# A nanobody against the ribonuclease P protein component, round by round

The target is the protein component of ribonuclease P from a bacterium of the candidate phyla; the sequence shown may be one domain of it. Each chain is numbered sequentially as shown.

Target: MLAKENRLKKKNDFARVMASGGMAGGPWLVLRFVKNQLEVSRAGFVCSKKTAKRAVDRNRIKRQLRESMRRVWLEMATGYDLVLIVRTPLMGQPFDEIQAALEKLLKKARLLKNNN
Starting nanobody: QVQLVESGGGLVQAGGSLRLSCAASGRTDSIDRMGWFRQAPGKEREFVAAILFELDITYYADSVKGRFTISRDNAKNTVYLQMNSLKPEDTAVYYCAADTDYRGHVFGPDGYAYWGQGTQVTVSS

Co-folded model of the target and the binder:
């Protein structure tokens, strides 16, 4: 599980990322991101009711994404706030495919330390 | 295709109030954000307010903050702009705008794919 200090929690922080942050999109996920003024990166996760009607399904995919982020965390650039938005085709995919999709978006957004 | 229809514009005295509505129709299931822009004669279209649907996050231009409130119908794809303490400087055509898939930025017109035809608001002294 992603540590609590690396989770984006405050509505105003989500608002800042969503207003003008960078974007990397894929068929399963959308990634929005902006530099913060912290020493660490933080990630938030969005799964709408139109993407998954049941709360249990929304919470399950968010847990899978938090674990995927935890596994890549040491390879990530620091000092960014990220918002990951779930798209419908992600629902029900195997965990390894979810993790691969996340890693592809991070590379596309140039948010991996070894990206350069 | 998304269609946006504004209503509620009109003439009002300074200090008064108006409530604008914008109804979205068509392929509305992907709409993630709606907002309001305005354009006075001879000026560029400027941001007024926006709301992100799932997060229920609102944004306001500094010139309207504290006087205008954006909200949406819980049923879905209708937004409102409550305009209180209106000033002559608020006189403009007000446009509803929408975007999809969490892709665009909020404050510029180029961040929105769909636009209404506009409704006139005139604030007299």
């Amino acid at each position: 599980m992603l540590a609590k200090e690396n989770r984006l929690k405050k509505k105003n922080d989500f608002a800042r990322v969503m207003a003008s942050g960078g974007m990397a999109g894929g068929p399963w996920l959308v990634l929005r991101f902006v530099k913060n003024q912290l020493e660490v990166s933080r990630a938030g996760f969005v799964c709408s009711k139109k993407t998954a009607k049941r709360a249990v399904d929304r919470n399950r995919i968010k847990r899978q994404l938090r674990e995927s982020m935890r596994r890549v965390w040491l390879e990530m650039a620091t000092g960014y706030d990220l918002v990951l938005i779930v798209r419908t085709p992600l629902m029900g995919q195997p965990f390894d495919e979810i993790q691969a999709a996340l890693e592809k978006l991070l590379k596309k957004a140039r948010l991996l330390k070894n990206n350069n | 295709q998304v269609q946006l229809v504004e209503s509620g514009g009109g003439l009002v005295q300074a200090g008064g109030s108006l409530r604008l509505s914008c109804a979205a129709s068509g392929r509305t299931d992907s709409i993630d954000r709606m907002g309001w822009f305005r354009q006075a004669p001879g000026k560029e279209r400027e941001f007024v307010a926006a709301i992100l649907f799932e997060l229920d996050i609102t944004y306001y231009a500094d010139s309207v903050k504290g006087r205008f409130t954006i909200s949406r119908d819980n049923a879905k794809n209708t937004v409102y702009l409550q305009m209180n303490s209106l000033k002559p400087e608020d006189t403009a055509v007000y446009y509803c705008a929408a975007d999809t898939d969490y892709r665009g930025h909020v404050f510029g017109p180029d961040g929105y794919a769909y636009w209404g035809q506009g409704t006139q608001v005139t604030v007299s002294s």

Every structure and every outcome below is a model's prediction, and no experiment has tested any of them.

1. Round 1 makes one swap in CDR3, R to V at position 103. It likely makes a looser binder than the starting design, which stays the current lead. In the lead, R103 lies against the target's M23, on a strand; V103 rests on V30 instead. Nearby, D29 and V106 lose backbone hydrogen bonds to the target's K50 and A19, while S30 and D32 pick up contacts with K50. Valine is a small side chain, so it probably covers too little of this strand surface.

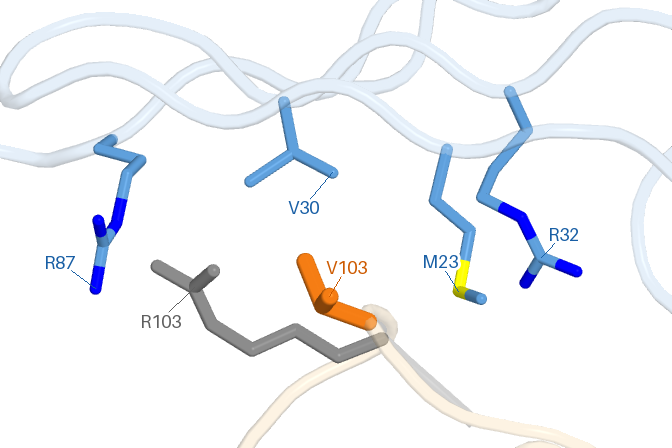
Close-up of R to V at position 103, with the old side chain in gray, the new one in orange and the target's M23, V30, R32 and R87 in blue. Here and below, any dashes link polar atoms that lie close in one sampled model; the discussion ignores those that don't recur across predictions.

2. Round 2 makes two swaps in CDR1, D to F at position 29 and S to E at position 30. The flag on this pair is a possible affinity gain, and it becomes the current lead. D29 had held the target's loop residue K50 through a backbone hydrogen bond; now F29 lies against K50 and E30's backbone makes the bond. The binder's D32 also forms a salt bridge with K50, and D56 forms one with K11, while V106 lets go of A19. The new charge pairs plausibly help, but the round can't say which swap matters more.

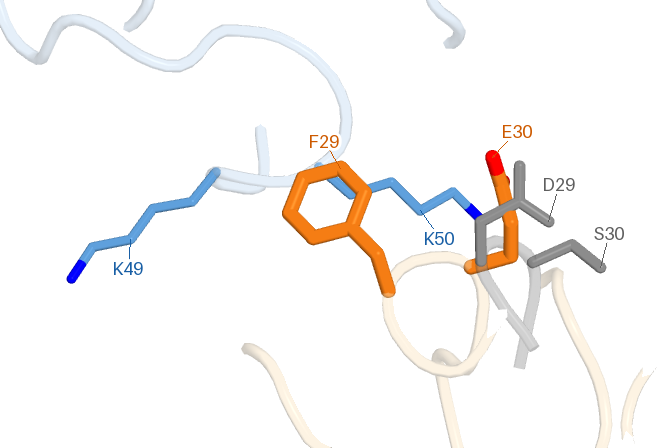
Close-up of D to F at position 29 and S to E at position 30, with the target's K49 and K50.

3. Round 3 swaps D to N at position 32 in CDR1 and D to G at position 56 in CDR2. Against the target, this variant is predicted to do far worse than the current lead, which stays. Both aspartates had formed salt bridges, D32 with K50 and D56 with K11. N32 hardly reaches K50, and G56 keeps only its backbone hydrogen bond to K11. V106 regains A19, but T100 loses its backbone bond to K50. Losing two negative charges beside two lysines is a likely reason, though their shares can't be separated.

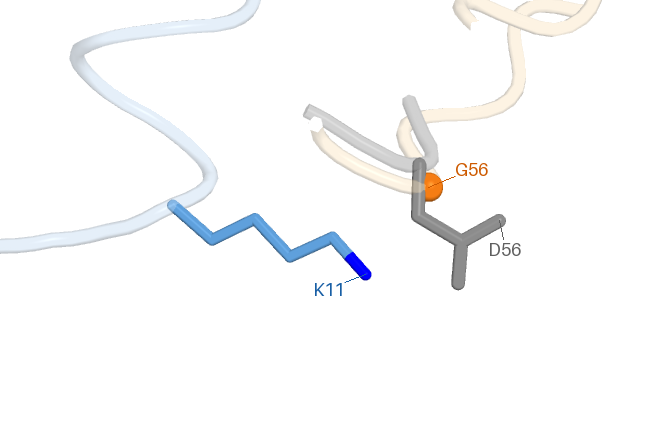
Close-up of D to G at position 56, with the target's K11.

4. Round 4 swaps E to D at position 30 in CDR1 and D to S at position 110 in CDR3. Together they likely make a looser binder than the current lead, which is kept. D30 still makes the backbone hydrogen bond to K50, and position 110 has no lasting contact with the target before or after. The changes are in the neighbors: D32 loses its salt bridge with K50 and T100 its backbone bond there, while F29 and I31 gain backbone bonds to K50 and D101 pairs with R87. The lost D32 charge pair may be the cost, but the contacts don't show why these swaps would cause it.

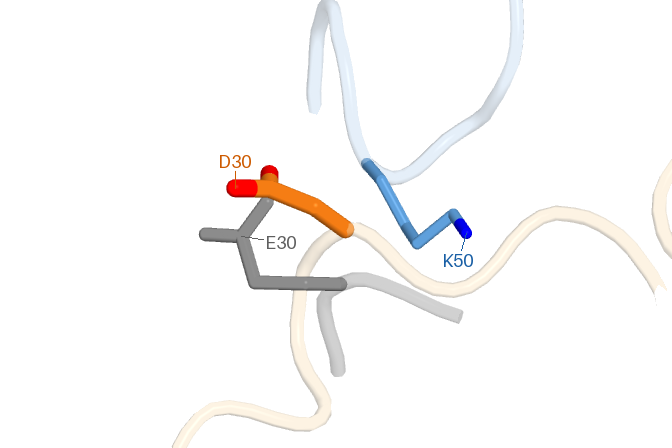
Close-up of E to D at position 30, with the target's K50.

5. Round 5 makes two swaps in CDR2, I to F at position 57 and Y to R at position 59. The flag here is a possible affinity loss, and a large one; the current lead stands. I57 sits against K11, F14 and A15 on a target helix, and Y59 covers A15 and A19 while its side chain hydrogen-bonds to the backbone of A15. The model can't place either replacement with confidence, so there are no new contacts to compare. One plausible problem is that R59 brings a positive charge to a mostly nonpolar patch with a lysine close by.

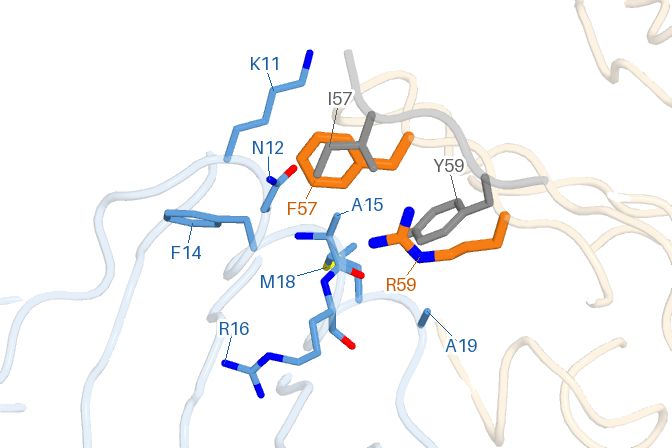
Close-up of I to F at position 57 and Y to R at position 59, with the target's K11, N12, F14, A15, R16, M18 and A19.

6. Round 6 swaps F to W at position 29 in CDR1 and D to A at position 56 in CDR2. Against the target, the variant is expected to do worse than the current lead, which remains. F29 had lain against K50, and W29 only grazes it. A56 keeps the backbone hydrogen bond to K11 but loses the salt bridge. V106 regains A19 and H105 reaches S20, apparently without making up the difference. Removing the negative charge beside K11 is a likely contributor, though the tryptophan could share the blame.

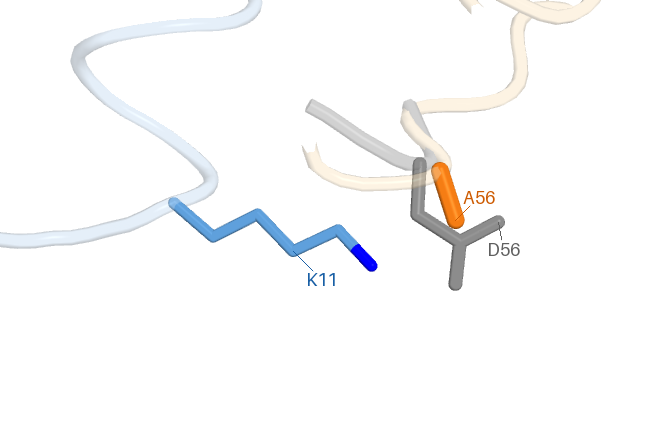
Close-up of D to A at position 56, with the target's K11.

7. Round 7 makes two swaps in CDR3, T to W at position 100 and R to W at position 103. They likely make a far looser binder than the current lead, which holds. W100 keeps the backbone hydrogen bond to K50 that T100 made. R103 lies along M23, G25 and V30 with its charge uncomfortably near the target's R87; W103 removes that clash of charges, keeps M23 and V30, and adds a backbone bond to R32. The contacts don't explain so large a drop. Two bulky rings may crowd the loop, but that is a guess.

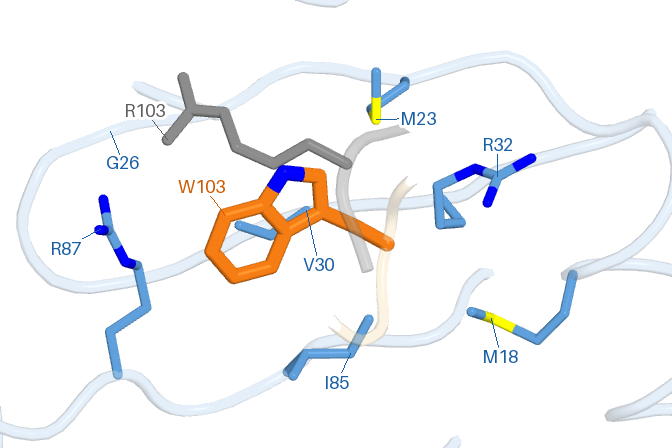
Close-up of R to W at position 103, with the target's M18, M23, G26, V30, R32, I85 and R87.

8. Round 8 makes one swap in CDR2, L to E at position 52. The flag is a possible affinity loss, again large, and the current lead is unchanged. Both L52 and E52 sit against M18 on the target helix, so the contact survives while its chemistry changes. Around it, L55 leaves V46 and D56 loses its salt bridge with K11, though L55 and V106 gain backbone bonds to K11 and A19. A charged side chain is a poor partner for nonpolar methionine, which probably accounts for much of the loss.

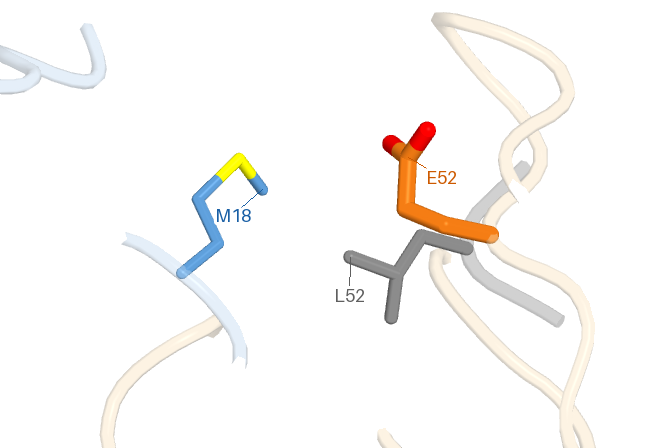
Close-up of L to E at position 52, with the target's M18.

9. Round 9 returns to CDR3 with R to F at position 103. Against the target, this variant is predicted to do better than the current lead and replaces it. R103 had covered M23, G25 and V30 with its positive charge close to R87. F103 covers the same three and A24 as well, without that charge. D101 now forms a salt bridge with R87, and H105 reaches M23. A large nonpolar side chain seems to suit this strand surface, and removing the repulsion with R87 may help too.

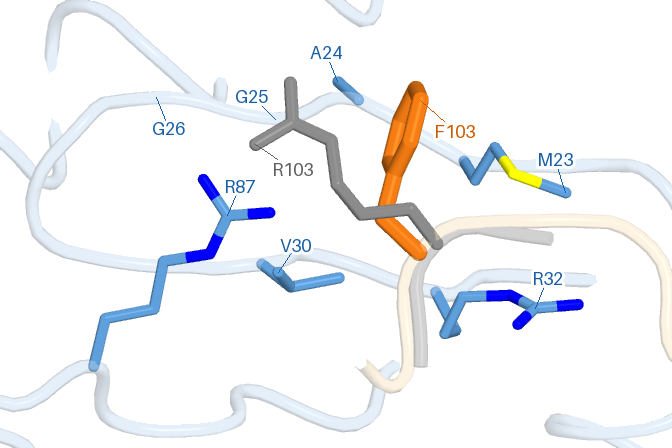
Close-up of R to F at position 103, with the target's M23, A24, G25, G26, V30, R32 and R87.

10. Round 10 makes one swap in CDR2, E to L at position 54. It likely makes the binder neither tighter nor looser than the current lead, so the lead is kept. E54 sits against S48 in a target loop, whereas L54 turns to M18 and V46. L55 gives up those same two residues and moves to K11 and F14, adding a backbone bond to K11, while D56 loses its own. The gains and losses look like an even trade.

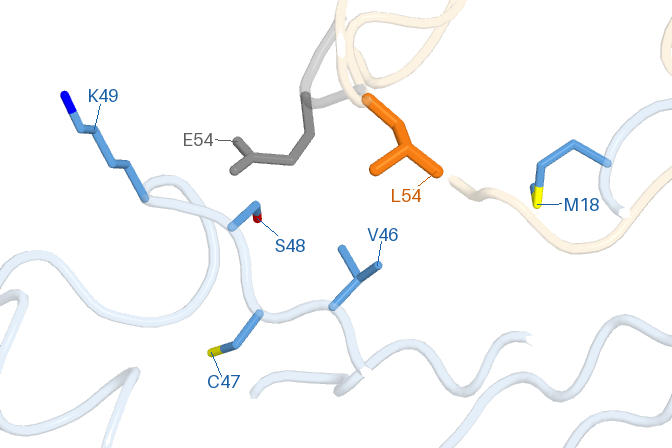
Close-up of E to L at position 54, with the target's M18, V46, C47, S48 and K49.

11. Round 11 swaps E to Q at position 54 in CDR2 and F to G at position 107 in CDR3. The flag is a possible affinity loss, a large one, and the current lead stays. Q54 keeps S48 and adds V46, but G107 has no lasting contact where F107 had covered A19. L55 also leaves M18 and V46, and D56 loses its salt bridge with K11, against new F29 contacts with K49 and K50. Glycine has no side chain to fill the space F107 leaves, a likely cause that this pairing can't prove.

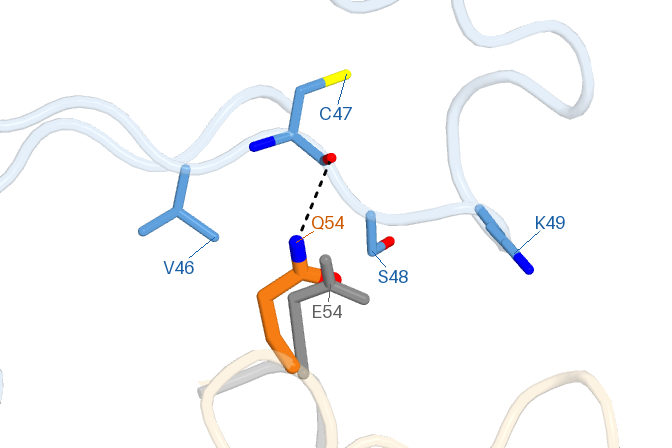
Close-up of E to Q at position 54, with the target's V46, C47, S48 and K49.

12. Round 12 makes two swaps in CDR3, D to P at position 101 and V to A at position 106. Against the target, the variant is predicted to do far worse than the current lead, which stands. D101 pairs with R87 through a salt bridge, while V106 only brushes M18. Neither replacement gets a trustworthy placement, so the new contacts are unknown. Proline can't supply the charge that R87 pairs with and also stiffens the loop, so it is the likelier culprit, though not an isolated one.

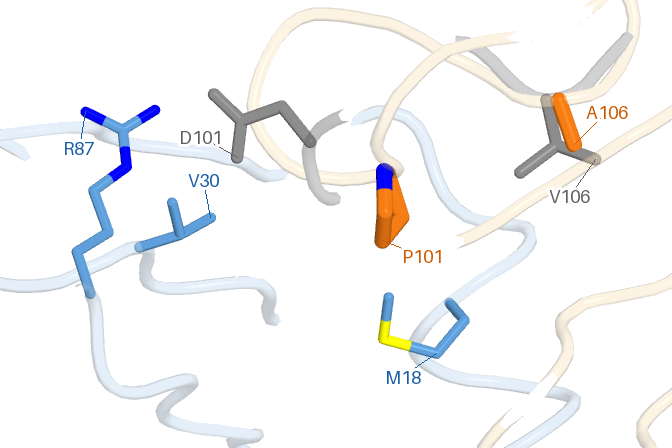
D to P at position 101 and V to A at position 106, laid onto the earlier design's pose, with the target's M18, V30 and R87.

13. Round 13 makes one swap in CDR2, L to F at position 52. It likely makes a far looser binder than the current lead, which remains. F52 still sits against M18, as L52 does. Its neighbors shift, however: L55 trades M18 and V46 for F14, and D56 loses its salt bridge with K11, while F29 gains K50. The larger ring may not fit the space leucine occupies, pushing these neighbors aside.

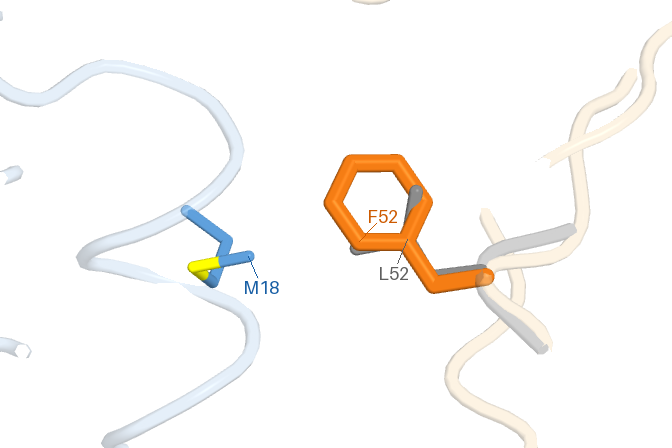
Close-up of L to F at position 52, with the target's M18.

14. Round 14 makes one swap in CDR3, F to L at position 103. The flag is a possible no-op for affinity, and the current lead keeps its phenylalanine. L103 covers the same four target residues as F103: M23, A24, G25 and V30. That suggests this spot needs nonpolar bulk more than an aromatic ring.

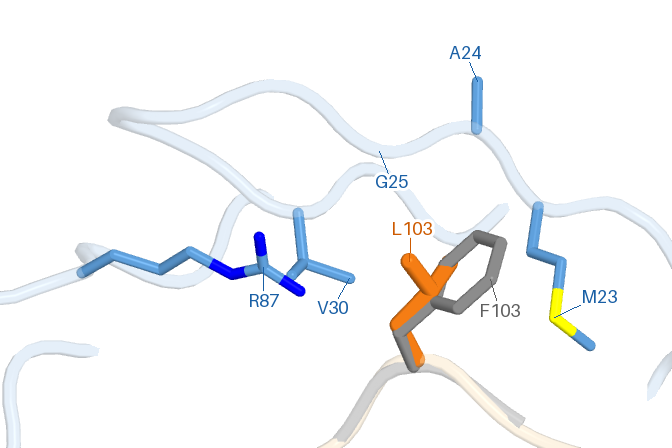
Close-up of F to L at position 103, with the target's M23, A24, G25, V30 and R87.

15. Round 15 swaps F to W at position 29 in CDR1 and D to E at position 56 in CDR2. Against the target, this variant is expected to do about as well as the current lead, so nothing changes. In this lead F29 only skims K50, and W29 does the same. E56 keeps the backbone hydrogen bond to K11 but not the salt bridge. A negative charge still sits near the lysine, which may be enough.

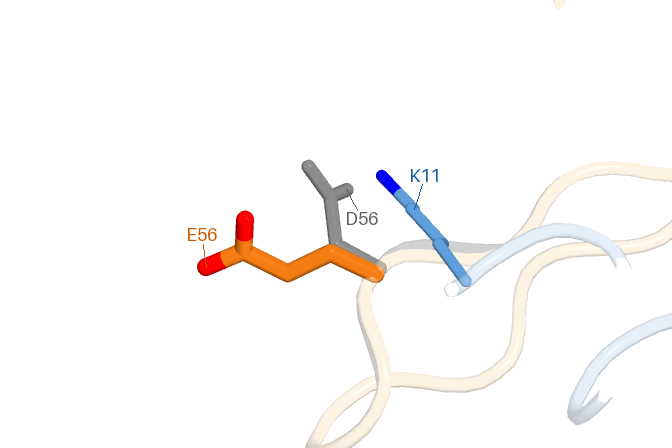
Close-up of D to E at position 56, with the target's K11.

The best design overall is therefore the one from round 9, which carries F29, E30 and F103. It is predicted to be a far better binder than the starting nanobody.

Final design: QVQLVESGGGLVQAGGSLRLSCAASGRTFEIDRMGWFRQAPGKEREFVAAILFELDITYYADSVKGRFTISRDNAKNTVYLQMNSLKPEDTAVYYCAADTDYFGHVFGPDGYAYWGQGTQVTVSS

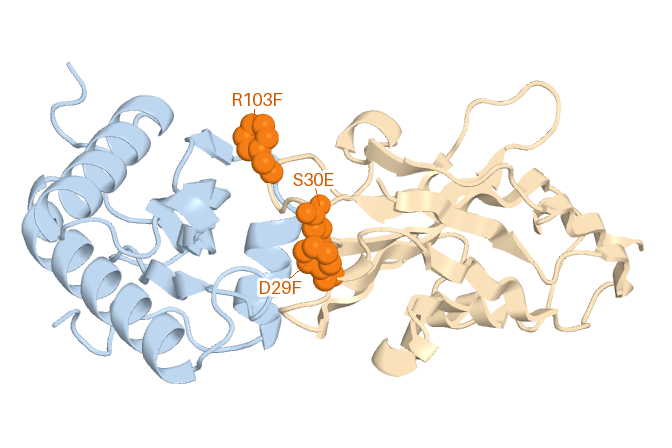
The whole final complex, with the target in pale blue, the binder in pale orange and the side chains that differ from the start as orange spheres.

What this target wants, as far as the predictions show, is a nonpolar center with acids around it. At position 103 they favor a large nonpolar side chain, phenylalanine or leucine, over M23, A24, G25 and V30; valine looks too small, arginine brings a charge near R87, and tryptophan fared badly alongside a second swap. Position 52 should stay leucine against M18, since both a charge and a larger ring are predicted to cost a lot. I57 and Y59 are best left on the helix around A15, and F107 on A19, though those positions were only tested in pairs. The target's lysines and arginine call for acids: D32 and E30 near K50, D or E at position 56 near K11, and D101 opposite R87. The evidence for each acid comes from paired swaps, so it is suggestive rather than firm. Position 54 is more forgiving, as leucine does about as well as glutamate there. The changes to avoid are charge against M18, lost acids beside the lysines, and glycine or proline in the CDR3 contacts.